The target is the flagellar secretion chaperone FliS from Desulfovibrionales.

Target sequence: MYSNAARAYFSTKVNTTSQEELVVMLFEAAIKFLEQAKIKIEEKDYQEKGNAISKTLDIIAELDSSLNTERGGEVAQNLHALYQFCQSRLLMANLKMDVQIIDEVIGMLKEVGSAFAEVIQSQKLK

Starting minibinder: ELTKKEFEKIFREYGLPLVILFLVQGVLFRNQGKNKEEIRKELKKLGIPDEVIEEVLEFLDKI

Modelled complex:
């Protein structure tokens, strides 16, 4: 359960956004930054490509931090491993300017993100 | 808009509920093309209790 300060902040800043909806928003933002990174590679804007990939890495780290690996068992450990794999691939994509690796990560983030969105949307309809 | 610091605080205090993770895992198995019995078997391998597995499978039938 949220602290009273956290609830007040959410009510004023995000207005009714649940903690689970924040996860979905983070997946969408990560995907958007990766699409931007692909564009910046094509434009040879390597500084902005690096910035976009860095923002995505930060988002994945936040998604990873949302996992309770001590209580979530193998499900949480598997998702943690997926996040670590995505980060490793993005570091490689950044070094090689490889848009196909970025597309690989976009695909994984879309698969996981849509699963979260489907679950969370179903909860709102109850 | 949430800042990174505020997001970290919220996830540090509350985390994602385990039931959400189990449901997400079920959806991921379905999206991989697994049928209901295959999903049951995979969820059992992950150590999920039978009662929770049946709730996941029921959820998948509804969506």
């Amino acid at each position: 359960m949220y602290s009273n300060a956290a609830r007040a902040y959410f009510s004023t800043k995000v207005n009714t956004t649940s903690q689970e909806e924040l996860v979905v928003m983070l997946f969408e933002a990560a995907i958007k930054f990766l699409e931007q990174a692909k564009i910046k590679i094509e434009e040879k804007d390597y500084q902005e490509k690096g910035n976009a990939i860095s923002k995505t890495l930060d988002i994945i780290a936040e998604l990873d931090s949302s996992l309770n690996t001590e209580r979530g068992g193998e499900v949480a450990q598997n998702l943690h491993a997926l996040y670590q794999f995505c980060q490793s691939r993005l570091l490689m994509a950044n070094l090689k300017m490889d848009v196909q690796i970025i597309d690989e990560v976009i695909g994984m983030l879309k698969e996981v993100g849509s699963a979260f969105a489907e679950v969370i949307q179903s909860q709102k309809l109850k | 808009e949430l800042t990174k610091k505020e997001f970290e605080k919220i996830f540090r205090e509350y985390g994602l509920p385990l039931v959400i993770l189990f449901l997400v895992q079920g959806v991921l198995f379905r999206n991989q093309g697994k049928n209901k019995e295959e999903i049951r078997k995979e969820l059992k391998k992950l150590g999920i209790p039978d009662e929770v597995i049946e709730e996941v499978l029921e959820f998948l039938d509804k969506i």

The structures and binding effects described here may be plausible, but all are computed predictions rather than measurements.

## L46K and F59W

The first mutant replaces binder Leu46, in helix 3, which rests against the target's Glu74 and Val75, and binder Phe59, in helix 4, which covers the target's Val119 and Ser122. The pair is predicted to diminish binding, so the starting design remains the running best.

The model cannot place this mutant reliably. Lysine may bring charge too near the nonpolar Val75, or tryptophan may be too bulky, but the two effects cannot be separated.

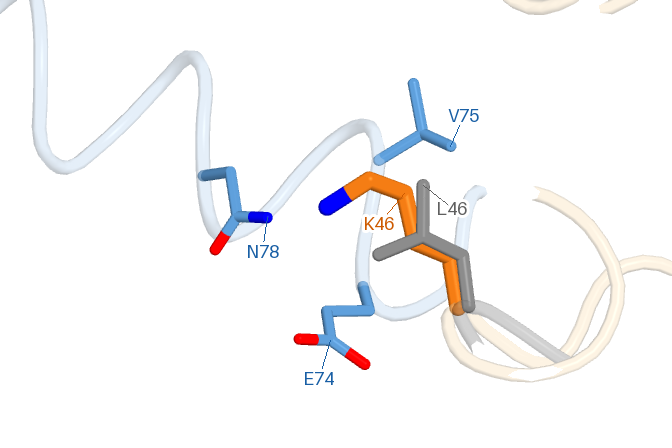
L46K beside target Glu74, Val75 and Asn78, with the old side chain in gray, the new one in orange and target residues in blue. Throughout, dashed lines are the polar contacts of just the one model drawn; only those that persist from model to model count as bonds in the text.

## Y14R

Tyr14, in the binder's first helix, only grazes the target's Met1, Tyr2 and Gln19. With arginine here, the design is far less likely to bind, by the model, and no dependable complex emerges. Such light contacts do not explain so large a loss.

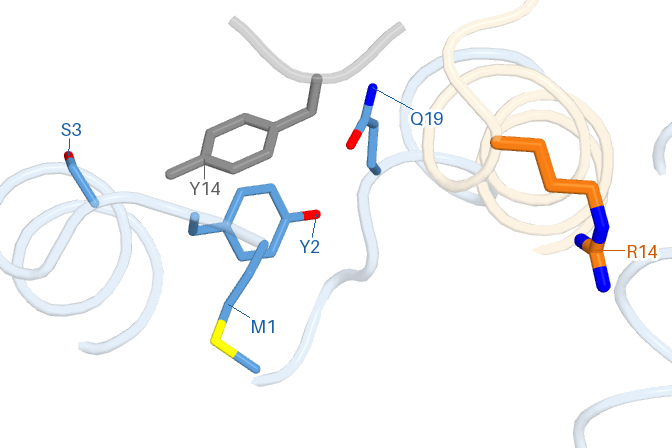
Y14R laid onto the earlier pose, with target Met1, Tyr2, Ser3 and Gln19.

## Y14S

The same lightly engaged Tyr14 now becomes serine, which keeps a hydroxyl but has no ring. This is predicted to diminish binding sharply. The binder's placement is again uncertain, and a hydroxyl on a short side chain appears to be no substitute for tyrosine.

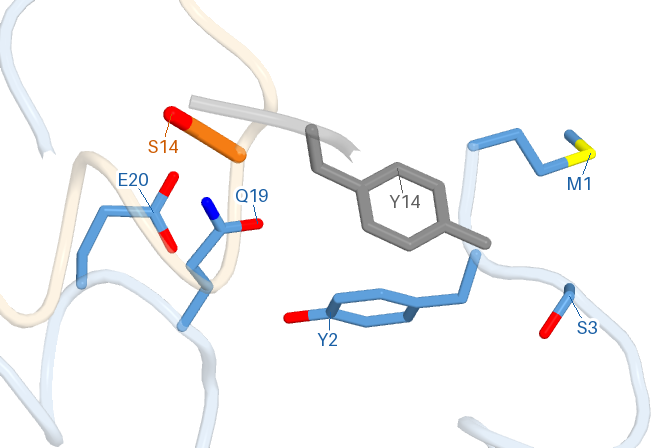
Y14S laid onto the earlier pose, near target Met1, Tyr2, Gln19 and Glu20.

## Y14V

Valine offers a small, nonpolar replacement for binder Tyr14. By the model, this mutant is much less likely to bind, and it finds no clear position on the target.

Charged, polar and nonpolar replacements all fare badly, which suggests that the aromatic ring matters, perhaps by supporting the binder's own fold. Tyr14 stays.

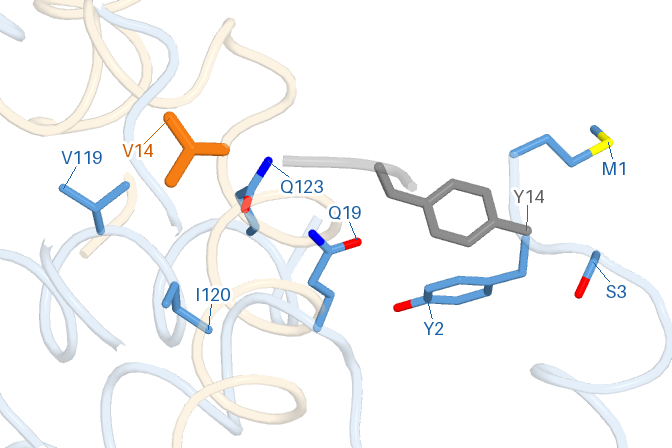
Y14V laid onto the earlier pose, with target residues including Tyr2, Gln19, Val119 and Gln123.

## L21V and I63E

Binder Leu21 reaches from helix 2 to the target's Leu67 and Phe116, while the binder's last residue, Ile63, lies against target Glu118. Substituting both is predicted to diminish binding greatly, and neither change is kept.

There is no trustworthy complex to inspect. Valine has less reach than leucine and suits a helix less well, and glutamate could repel Glu118. Either or both may be responsible.

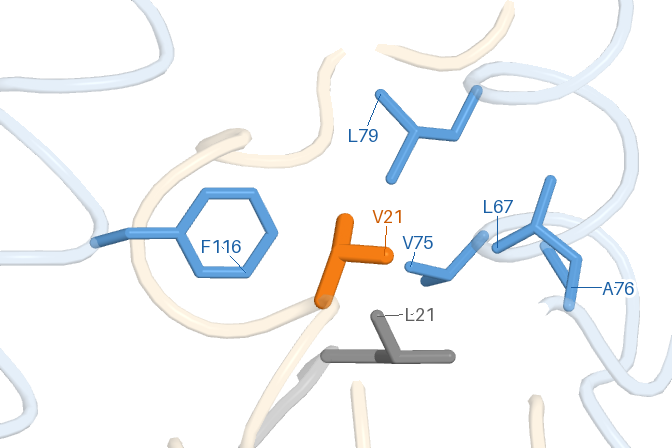
L21V among target Leu67, Val75, Ala76, Leu79 and Phe116.

## I10L and V27D

Binder Ile10 has no consistent contact with the target, whereas binder Val27, in helix 2, sits against target Ala115. The double mutant is far less likely to bind, by the model, and is set aside.

Its placement is unresolved. Aspartate is the natural suspect, since burying a charge against alanine is costly and target Glu118 is nearby, but it is not tested apart from I10L.

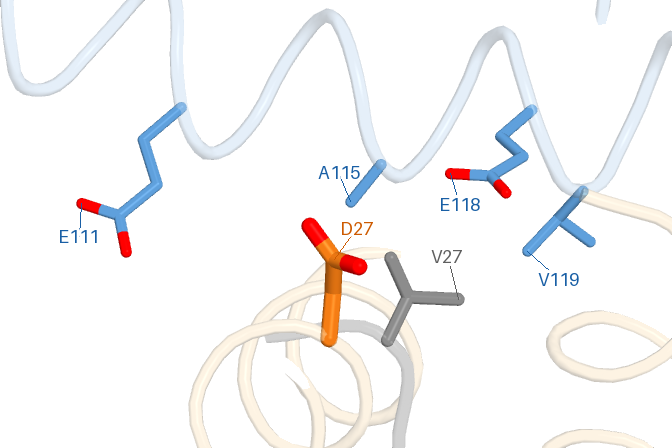
V27D laid onto the earlier pose, with target Glu111, Ala115, Glu118 and Val119.

## F11Y

Phe11, in binder helix 1, contacts the target's Val23 and Ser66. Adding a hydroxyl to its ring is predicted to boost binding, and F11Y joins the running best.

The binder shifts on the target, leaving Tyr11 just brushing target Thr12. The hydroxyl may favor a more exposed setting and thus a different arrangement, though that faint contact alone does not explain the gain.

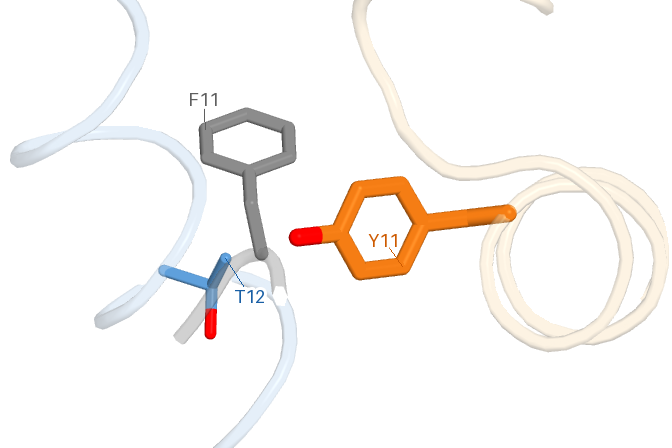
F11Y near target Thr12, with the old binder laid onto the new pose.

## P17L and N31R

Pro17 and Asn31 lie toward opposite ends of binder helix 2, and neither steadily touches the target. With both replaced, the design is far more likely to bind, by the model, and both substitutions carry forward alongside F11Y.

Leu17 settles against the target's Gln19 and Glu20. Arg31 engages a target helix, hydrogen bonding to Ser114 and the backbone of Glu111, lying against Ala115 and forming a salt bridge with Glu118. Elsewhere, binder Ile20 picks up target Ile120, while binder Leu21 leaves target Leu67 and binder Arg30 gives up its own salt bridge with Glu118.

Leucine probably adds useful packing, and arginine has the length and charge to suit this acidic patch. This mutant alone cannot divide the credit between them.

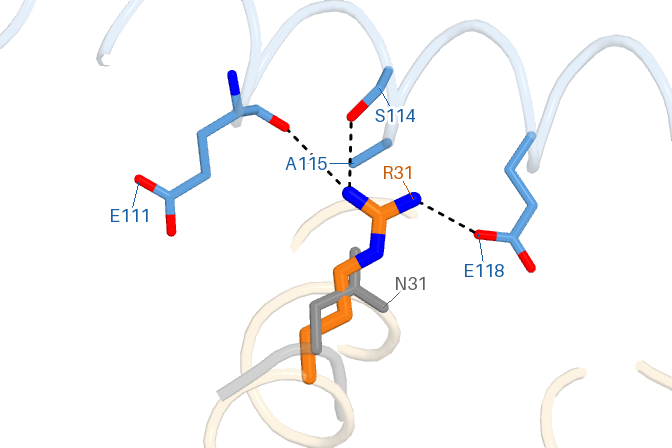
N31R with target Glu111, Ser114, Ala115 and Glu118.

## F7R

In the starting design, binder Phe7 lies against the target's Leu22 and Leu26, but in the running best it only skims target Gln123. Arginine here is predicted to boost binding strongly, making this mutant the running best.

Arg7 has no lasting target contact, and binder Leu18 loses touch with target Gly72, so the contacts do not account for the gain. One possibility is that the position now faces water, where a charged side chain is more comfortable than an oily ring.

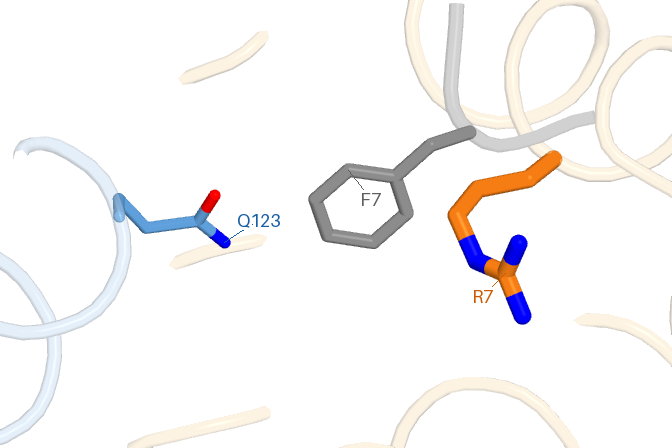
F7R near target Gln123.

## L18R

Binder Leu18, early in helix 2, leans on Arg71 in a target loop. Changing it to arginine makes the design much less likely to bind, by the model.

No convincing bound arrangement remains. Leucine can lie along the hydrocarbon part of Arg71, whereas a second arginine would probably bring two positive charges together. Leu18 is retained.

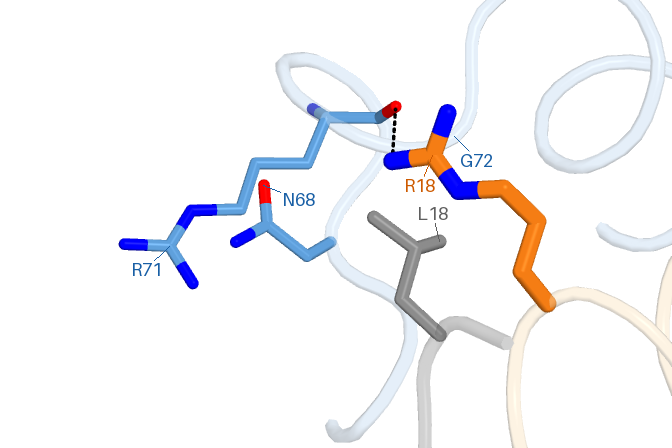
L18R beside target Asn68, Arg71 and Gly72.

## R31G

Glycine removes the side chain with which binder Arg31 engages the target's Glu111, Ser114, Ala115 and Glu118. The substitution is predicted to diminish binding severely.

Gly31 holds no steady contact. Farther away, target Arg71 loses its salt bridge with binder Glu13 and its packing with binder Tyr14. The missing arginine interactions are a likely cause, although glycine may also loosen the helix.

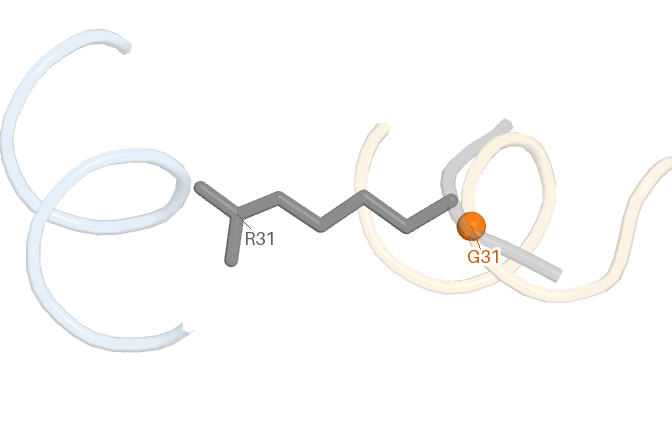
R31G with the old binder laid onto the new pose and no target residue close enough to draw.

## L23F

Leu23, in binder helix 2, touches target Val119. By the model, a phenylalanine here leaves the design far less likely to bind.

The ring still meets Val119, but contacts change around it. Binder Ile20 loses Val119, binder Tyr11 loses a hydrogen bond to target Gln123, and binder Tyr14 parts from target Arg71. The binder's Leu18 and Leu21 gain the target's Gly72 and Leu79, respectively, apparently without making up the difference. The rigid, bulkier ring may nudge the interface out of its preferred fit.

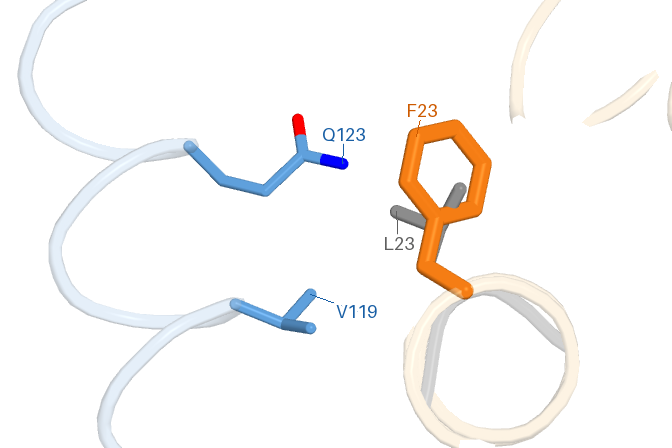
L23F with target Val119 and Gln123.

## Q25D

Binder Gln25 lies against target Val75 from the middle of helix 2. Aspartate in its place is predicted to diminish binding greatly, and the model cannot settle on a complex.

The shorter side chain probably gives up packing while putting a negative charge near a nonpolar residue. Aspartate is also a poorer helix former than glutamine.

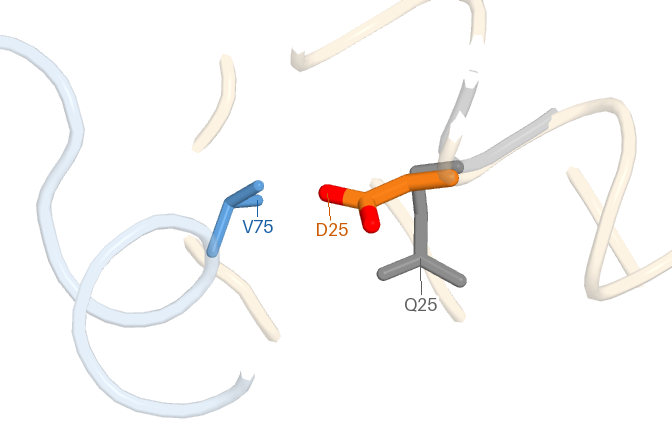
Q25D beside target Val75.

## L23Q

This mutant returns to binder Leu23 and its contact with target Val119, substituting glutamine. It is about as likely to bind as the running best, by the model, so leucine stays.

Gln23 keeps the Val119 contact and hydrogen bonds to target Gln123, which binder Ile20 now also touches. The new bond may only repay the cost of taking an amide out of water. Together with L23F, this suggests that shape matters more here than polarity.

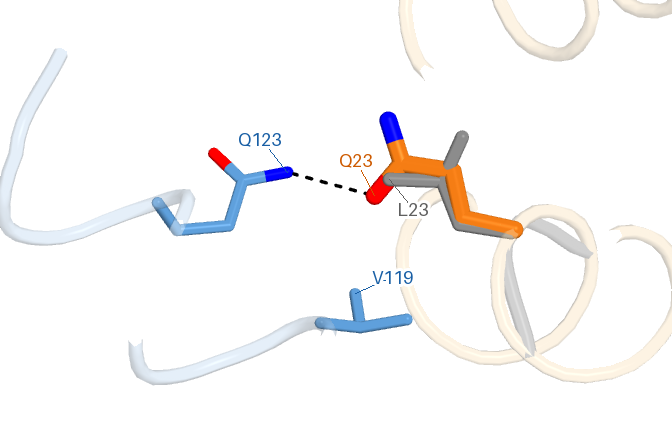
L23Q with target Val119 and Gln123.

## L23Q and I48V

The same substitution beside target Val119 is now paired with a shortening of binder Ile48, a loop residue that contacts target Val75. Predicted binding is essentially unchanged, and neither substitution is adopted.

Gln23 again meets Val119 and bonds to target Gln123. Val48 only just reaches Val75, while binder Leu46 gains a backbone-to-backbone hydrogen bond with target Glu74. Since L23Q alone is neutral, the lighter packing seems either cheap or offset by that bond.

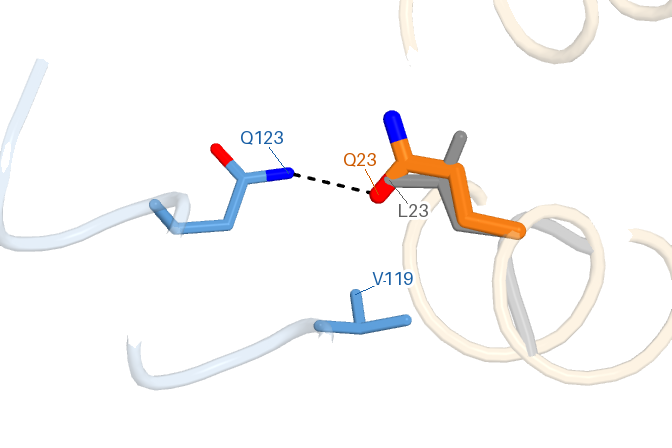
L23Q in the double mutant, with target Val119 and Gln123.

## E13R

Glu13, in binder helix 1, holds target Arg71 through a salt bridge and a backbone hydrogen bond. Reversing its charge leaves the design about equally likely to bind, by the model, and the running best stands.

Arg13 keeps the backbone bond, but the salt bridge goes, as does the packing of binder Tyr14 against Arg71. The salt bridge may be exposed enough to contribute little, with room for the new arginine to turn away.

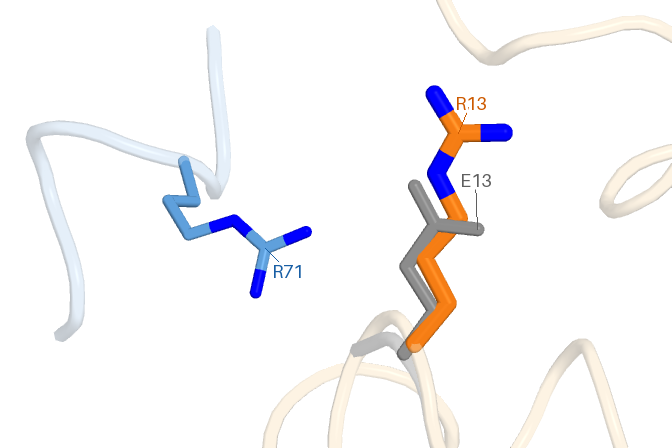
E13R beside target Arg71.

## R31A

Alanine trims binder Arg31, the partner of the target's Glu111, Ser114, Ala115 and Glu118, to a methyl group. This is predicted to diminish binding sharply.

Ala31 makes no stable target contact, and no other contacts are lost. Because alanine suits helices well, the loss shared with glycine points to the arginine's own interactions more than to helix flexibility.

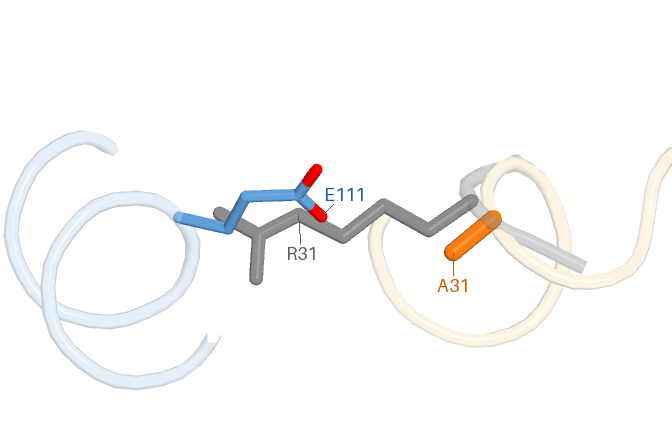
R31A near target Glu111, with the old binder laid onto the new pose.

## What FliS wants from a binder

The best design overall carries F7R, F11Y, P17L and N31R. By the model, it is far more likely to bind than the starting design, and its interface is predicted with confidence.

Final sequence: ELTKKEREKIYREYGLLLVILFLVQGVLFRRQGKNKEEIRKELKKLGIPDEVIEEVLEFLDKI

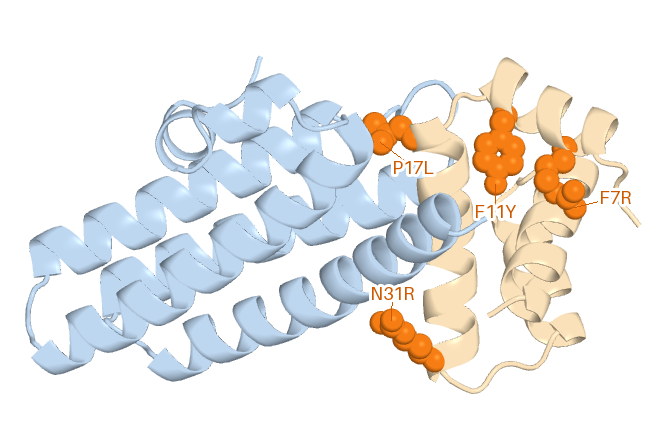
The final complex, with the target in pale blue, the binder in pale orange and the side chains that differ from the start as orange spheres.

The predictions favor a largely nonpolar face on binder helix 2. Its Ile20, Leu23, Val24, Val27 and Leu28 cover the target surface around Ala115, Phe116 and Val119, with binder Phe59 alongside. The binder's Leu21, Phe22, Gln25, Leu46 and Ile48 surround target Val75, and binder Leu17 extends the interface to the target's Gln19 and Glu20.

The clearest polar preference is for arginine at binder position 31, where it reaches the target's Glu111, Ser114 and Glu118. The model also favors an uncharged leucine at binder position 18, against target Arg71. In binder helix 1 it prefers arginine at 7 and tyrosines at 11 and 14, though contacts explain these choices only in part.

There is room for either charge at binder position 13 and for glutamine at 23, with or without valine at 48. The predictions argue against an aromatic ring at 23, a positive charge at 18, aspartate at 25, a tiny side chain at 31 and loss of the ring at 14. New charges at 27, 46 and 63, a shorter residue at 21 and a larger one at 59 also deserve caution, although that evidence comes only from paired substitutions.